# Mutating a nanobody against an unannotated bacterial protein

The target is an unannotated bacterial protein, or possibly one domain of it: MSELDITVKDVSGAQRQEVTVPGNAAALKIIAALVNQMNLPVNSPDNTPMSYKFHHEETGRQIKDEMTLLEAGVSNGDSLRLVPEIVAG

The starting nanobody, numbered sequentially along its chain: QVQLAESGGGLVQAGGSLRLSCAASGRTSRITEMGWFRQAPGKERDFVAGIIISSGSTYYADSVKGRFTITRDNYKNTLYLQMDSLKPEDTAVYYCKGLVAYPLPDVYIYVWGQGTLVTVSS

All structures and binding effects described here are computed rather than measured.

## Y102→F/Y110→D

The model says Y102→F/Y110→D, both in the nanobody's CDR3, strengthens the interface. F102 still rests against target helix residues A33, N36 and Q37, though without the hydroxyl it loses the hydrogen bond to Q37. D110 keeps the backbone hydrogen bond with target T20 but places a negative charge near target E3, where tyrosine had packed. Nanobody I109 meanwhile trades target Q37 for hydrophobic V19 and L34. Neither mutation can be credited alone, and the pair becomes the template for further changes.

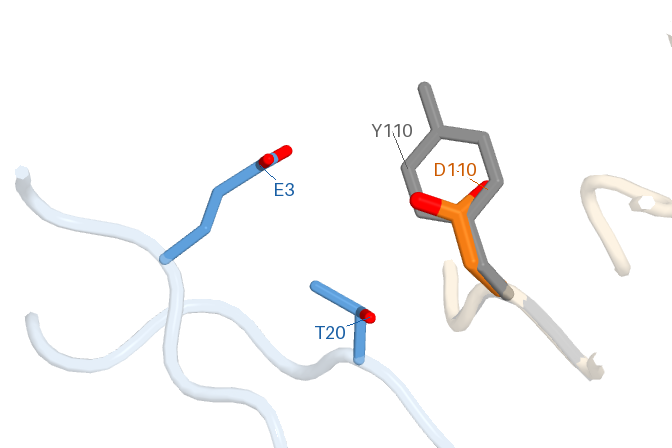
Y110→D beside target E3 and T20, with the old side chain gray, the new one orange and target residues blue. These views use one predicted model apiece and draw its polar contacts as dashes; only those that persist from model to model count as bonds in the text.

## R30→L/F102→Y/V107→N

Applied to the template, R30→L/F102→Y/V107→N is predicted to disfavor binding strongly. In the template, R30 of CDR1 hydrogen-bonds to target N36, F102 lies on the helix, and V107 of CDR3 meets target P22. The candidate cannot be placed reliably on the target, so its contacts are unknown. Losing a hydrogen-bond donor and making a nonpolar contact polar could both contribute.

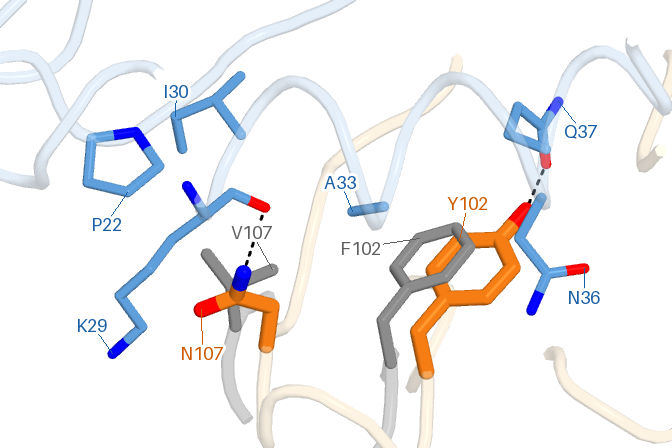
F102→Y and V107→N near target P22, K29, I30, A33, N36 and Q37.

## F102→D/V111→N

With F102→D/V111→N, predicted binding suffers badly. Again no dependable binding arrangement emerges. V111 of CDR3 only grazes target E18, V19 and Q37, so the likelier cause is replacing the ring on the helix with a small charged group, although this candidate does not separate the two.

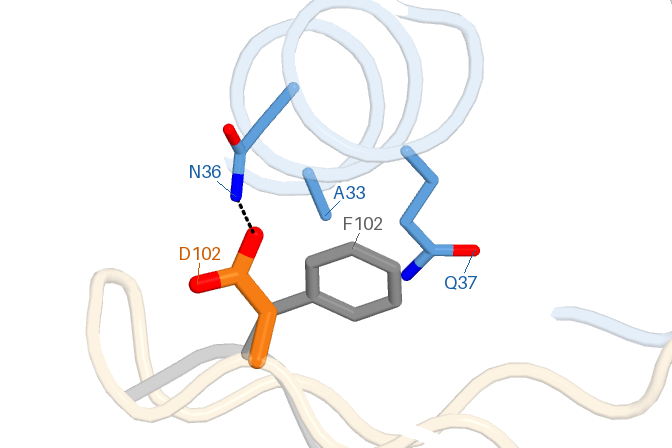
F102→D facing target A33, N36 and Q37.

## L99→R

For L99→R, the computed consequence is that binding improves greatly. This CDR3 leucine has no lasting contact with the target, whereas the long, positive arginine forms a salt bridge with target E3. It may also offset the repulsion between E3 and nanobody D110. Nanobody Y108 gains contacts with target E3 and P22, while framework W112 loses its backbone hydrogen bond with target E18. R99 joins the template.

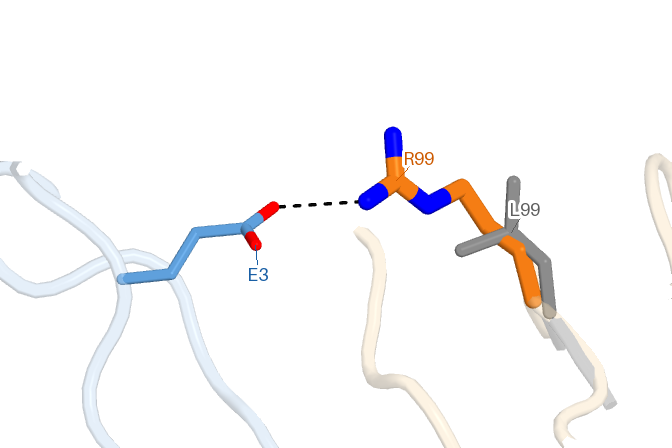
L99→R beside target E3.

## R27→V/R30→Y

The model says R27→V/R30→Y leaves the interface about as strong as before. Both CDR1 arginines now only brush target N36, and neither replacement holds a contact. They appear dispensable here, and the template stays unchanged.

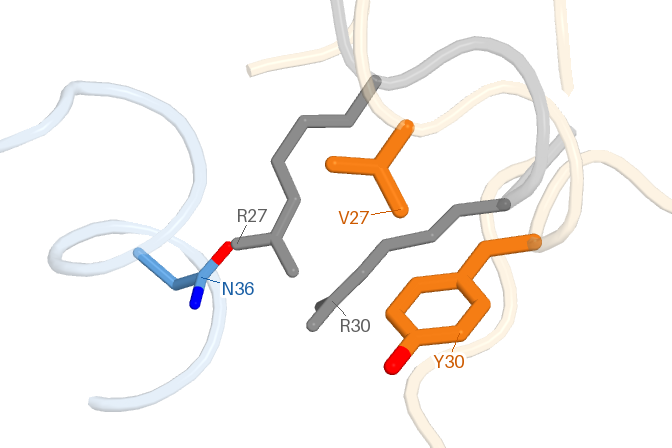
R27→V and R30→Y near target N36.

## Y108→R/D110→E

Introduced into the template, Y108→R/D110→E is expected to disfavor binding sharply. R108 loses the tyrosine's hydrogen bond to target E3 and most of its contact with target P22. E110 keeps the backbone bond with target T20 and remains close to the like charge of E3. Either the extra positive charge or the longer acid could be responsible.

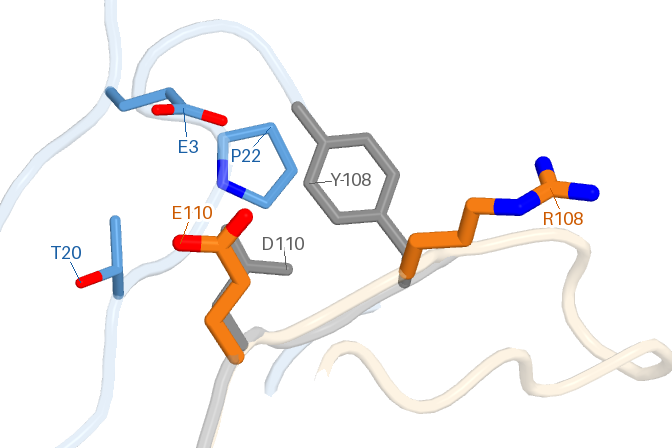
D110→E and Y108→R near target E3, T20 and P22.

## L104→A

As for L104→A, predicted binding is essentially unaffected. Neither side chain at this CDR3 position stays in contact with the target, so trimming it probably costs little. The template keeps leucine.

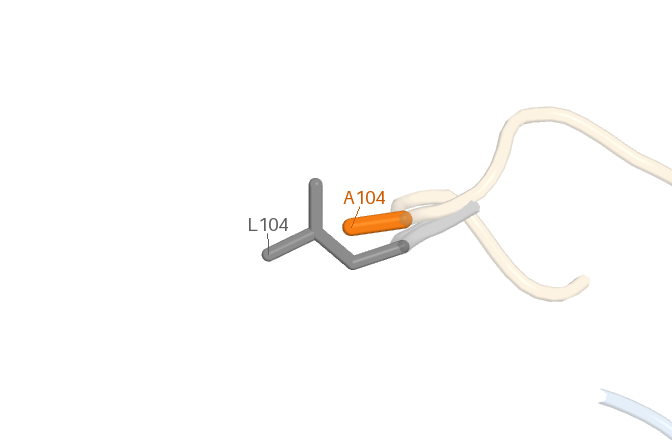
L104→A, with no target residue close enough to be drawn.

## R27→K/F102→A

The modelled result of R27→K/F102→A is that binding worsens greatly. A102 reaches target A33 but no longer N36, and nanobody P105 loses its hold on target K29 and A32. K27 gives up only a faint contact with N36. Since R27 has already been replaced without evident cost, the missing ring is the stronger suspect.

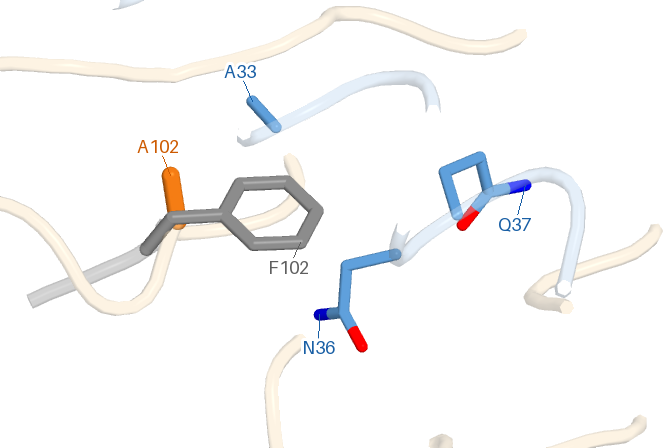
F102→A facing target A33, N36 and Q37.

## Y108→D

According to the model, Y108→D leaves the strength of the interface intact. Aspartate loses the hydrogen bond to target E3 and scarcely reaches target P22. However, nanobody V107 moves from target K29 onto P22, and nanobody W112 regains its backbone bond with target E18. These adjustments may compensate, so the tyrosine seems optional, although the template retains it.

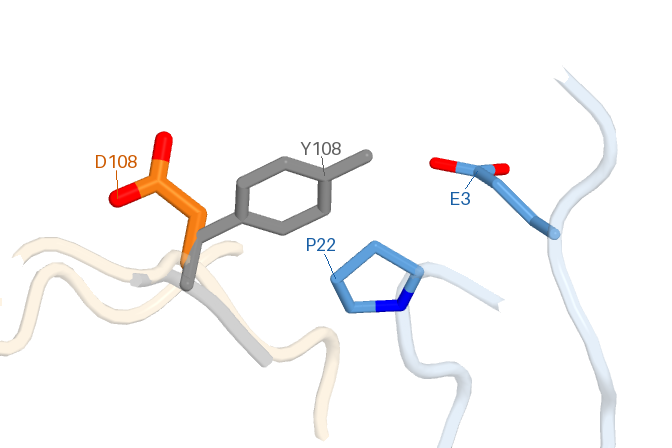
Y108→D near target E3 and P22.

## D110→Q

Applied to the template, D110→Q strongly disfavors binding in the prediction. Removing a negative charge near target E3 might seem helpful, but the nanobody shifts. Position 110 now pairs its backbone with target E18 instead of T20, and nanobody F102 and P105 lose target N36 and A32. Aspartate may help keep the strands in register, perhaps by positioning the nanobody's own R99.

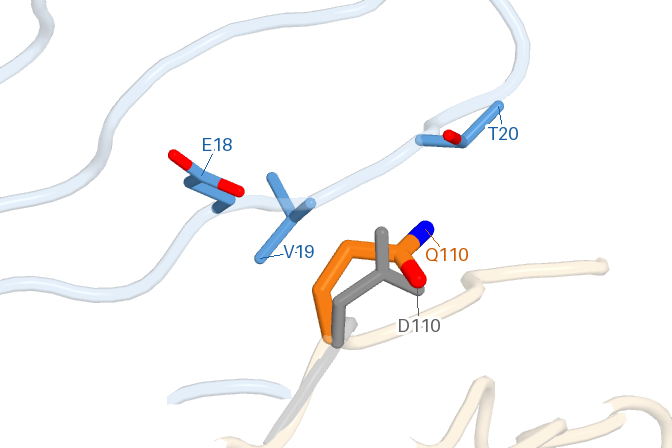
D110→Q with target E18, V19 and T20, the old nanobody laid onto the new pose.

## F102→V

In the case of F102→V, computed binding suffers severely. Valine keeps contact with target A33 but falls short of N36. This mutation isolates position 102 and suggests that hydrophobicity is not enough: a broad ring spans the helix surface as a short, branched side chain cannot. The template keeps F102.

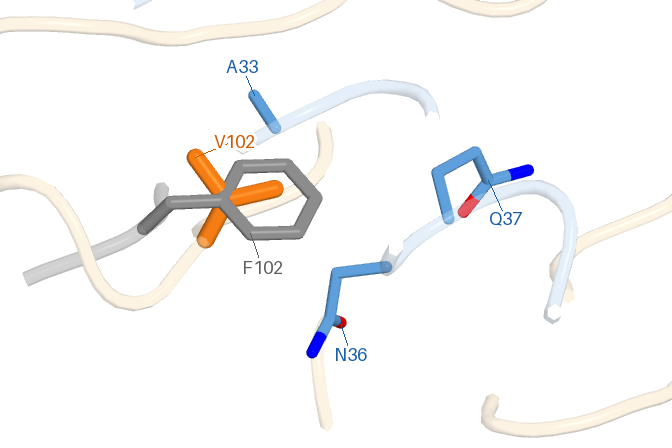
F102→V facing target A33, N36 and Q37.

## P105→R/V107→Q

For P105→R/V107→Q, the prediction is that binding worsens. Both original CDR3 residues lie against target K29. R105 keeps only the contact with target A32, and Q107 moves to target I30. Compact nonpolar groups may suit the hydrocarbon stem of K29 better than long polar ones, and arginine also brings a like charge.

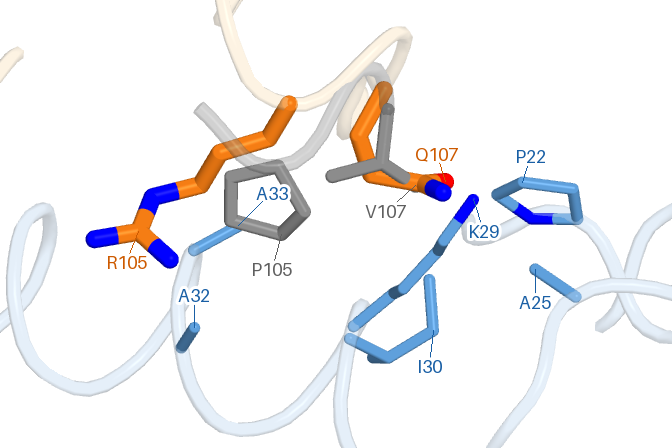
V107→Q and P105→R near target P22, K29, I30 and A32.

## R99→K/Y108→G

The model says R99→K/Y108→G weakens the interface greatly. Lysine is positive but shorter than arginine, and it makes only glancing contact with target E3 in place of the salt bridge. Glycine removes the hydrogen bond to E3 and most of the contact with target P22, and may loosen the loop. Their individual costs are not separated.

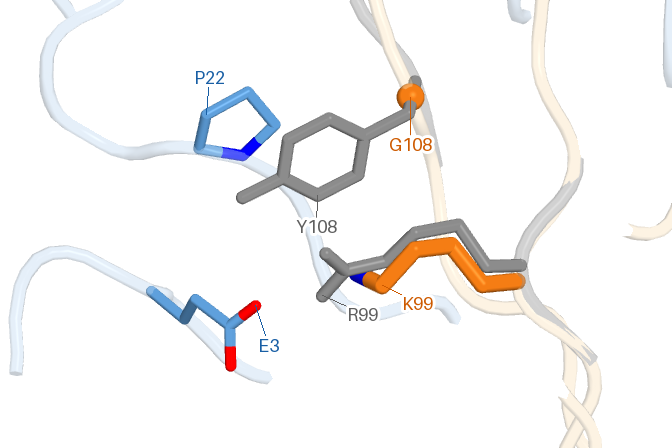
Y108→G and R99→K near target E3 and P22.

## R99→K/P105→V/Y108→E

Made on the template, R99→K/P105→V/Y108→E is predicted to be roughly binding-neutral. The salt bridge and hydrogen bond to target E3 are again lost, so their absence alone cannot explain the previous result. V105 keeps contact with target K29 but not A32, E108 skims target T20 and P22, and nanobody W112 recovers its backbone bond with target E18. Valine, or avoiding glycine, may make the difference. The template is unchanged.

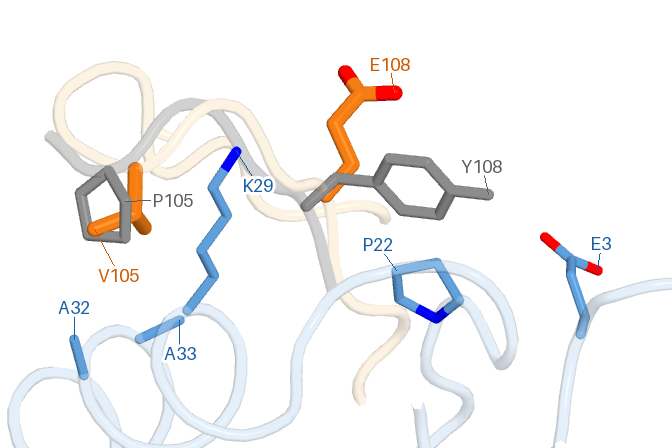
P105→V and Y108→E near target E3, P22, K29 and A32.

## S29→D/P105→V/V111→L

With S29→D/P105→V/V111→L, predicted binding improves. The longer L111 settles against target Q17 and Q37, which valine only grazed, and nanobody W112 gains packing and a backbone bond with target E18. V105 holds target K29, while D29 in CDR1 makes no persistent contact. Nanobody F102 loses target N36, and Y108 loses target E3 and P22. Better filling at 111 is a plausible but unisolated cause, and all three mutations enter the template.

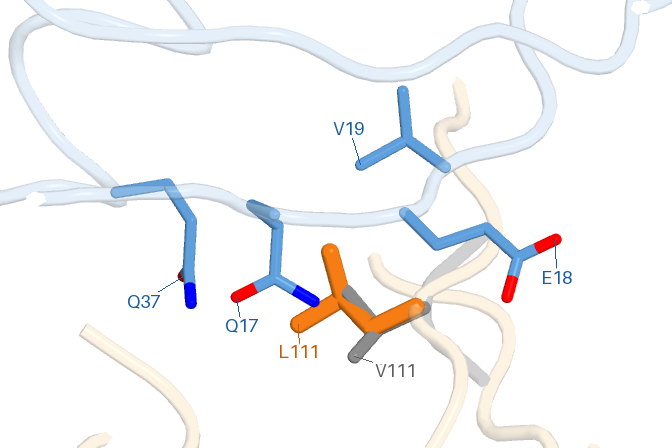
V111→L among target Q17, E18, V19 and Q37.

## R30→K/I109→L/L111→W

The expected consequence of R30→K/I109→L/L111→W is that binding worsens greatly. K30 loses the hydrogen bond to target N36, and L109 trades target V19 for A33. W111 hydrogen-bonds to target Q17 and extends its packing to target V19, L34 and M38. The wider contact does not explain the decline, though the bulky ring may crowd the space between strand and helix. The template is retained.

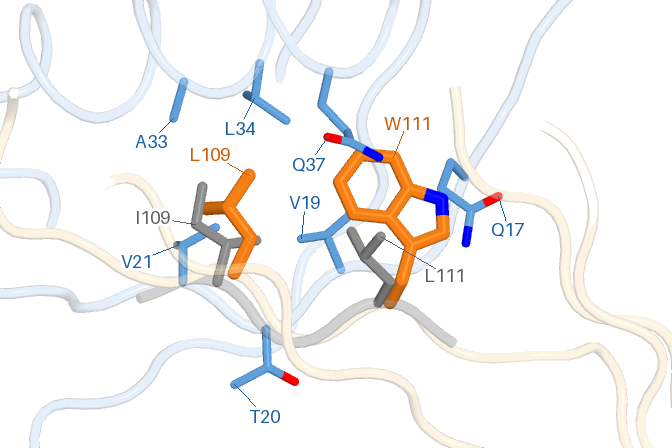
L111→W and I109→L among target Q17, V19, V21, A33, L34 and Q37.

## The resulting design

The best design carries S29→D/L99→R/Y102→F/P105→V/Y110→D/V111→L. It is predicted to bind far better than the start, with a confidently modelled interface.

Its sequence: QVQLAESGGGLVQAGGSLRLSCAASGRTDRITEMGWFRQAPGKERDFVAGIIISSGSTYYADSVKGRFTITRDNYKNTLYLQMDSLKPEDTAVYYCKGRVAFPLVDVYIDLWGQGTLVTVSS

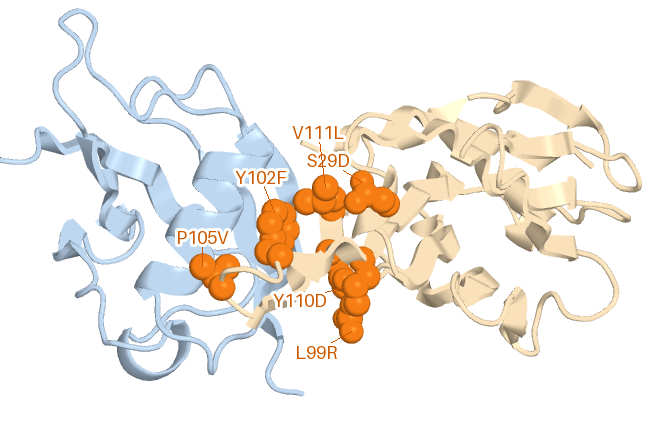
The whole final complex, with the target pale blue, the nanobody pale orange and side chains that differ from the start as orange spheres.

## What this target wants from a binder

The predictions favor a binder that pairs with the target's strand while covering the neighboring helix. Nanobody D110 and W112 make the backbone bonds to target T20 and E18, and nanobody R99 and framework R45 form salt bridges with target E3 and E18. On the helix, the favored arrangement has an aromatic ring at nanobody position 102 over target A33 and Q37, with compact nonpolar side chains at 105 and 107 against target K29. Between strand and helix, medium-sized hydrophobes fit: nanobody I109 on target V19, V21 and L34, and L111 on target Q17 and Q37.

Nanobody positions 27, 30 and 104 appear tolerant, and 108 accepts aspartate. The clearest things to avoid are a small side chain at 102 and glutamine in place of D110, despite the acid's nearness to target E3. Glycine or arginine at 108, long polar residues at 105 and 107, and tryptophan at 111 also warrant caution, although their predicted losses arise only in combination with other mutations.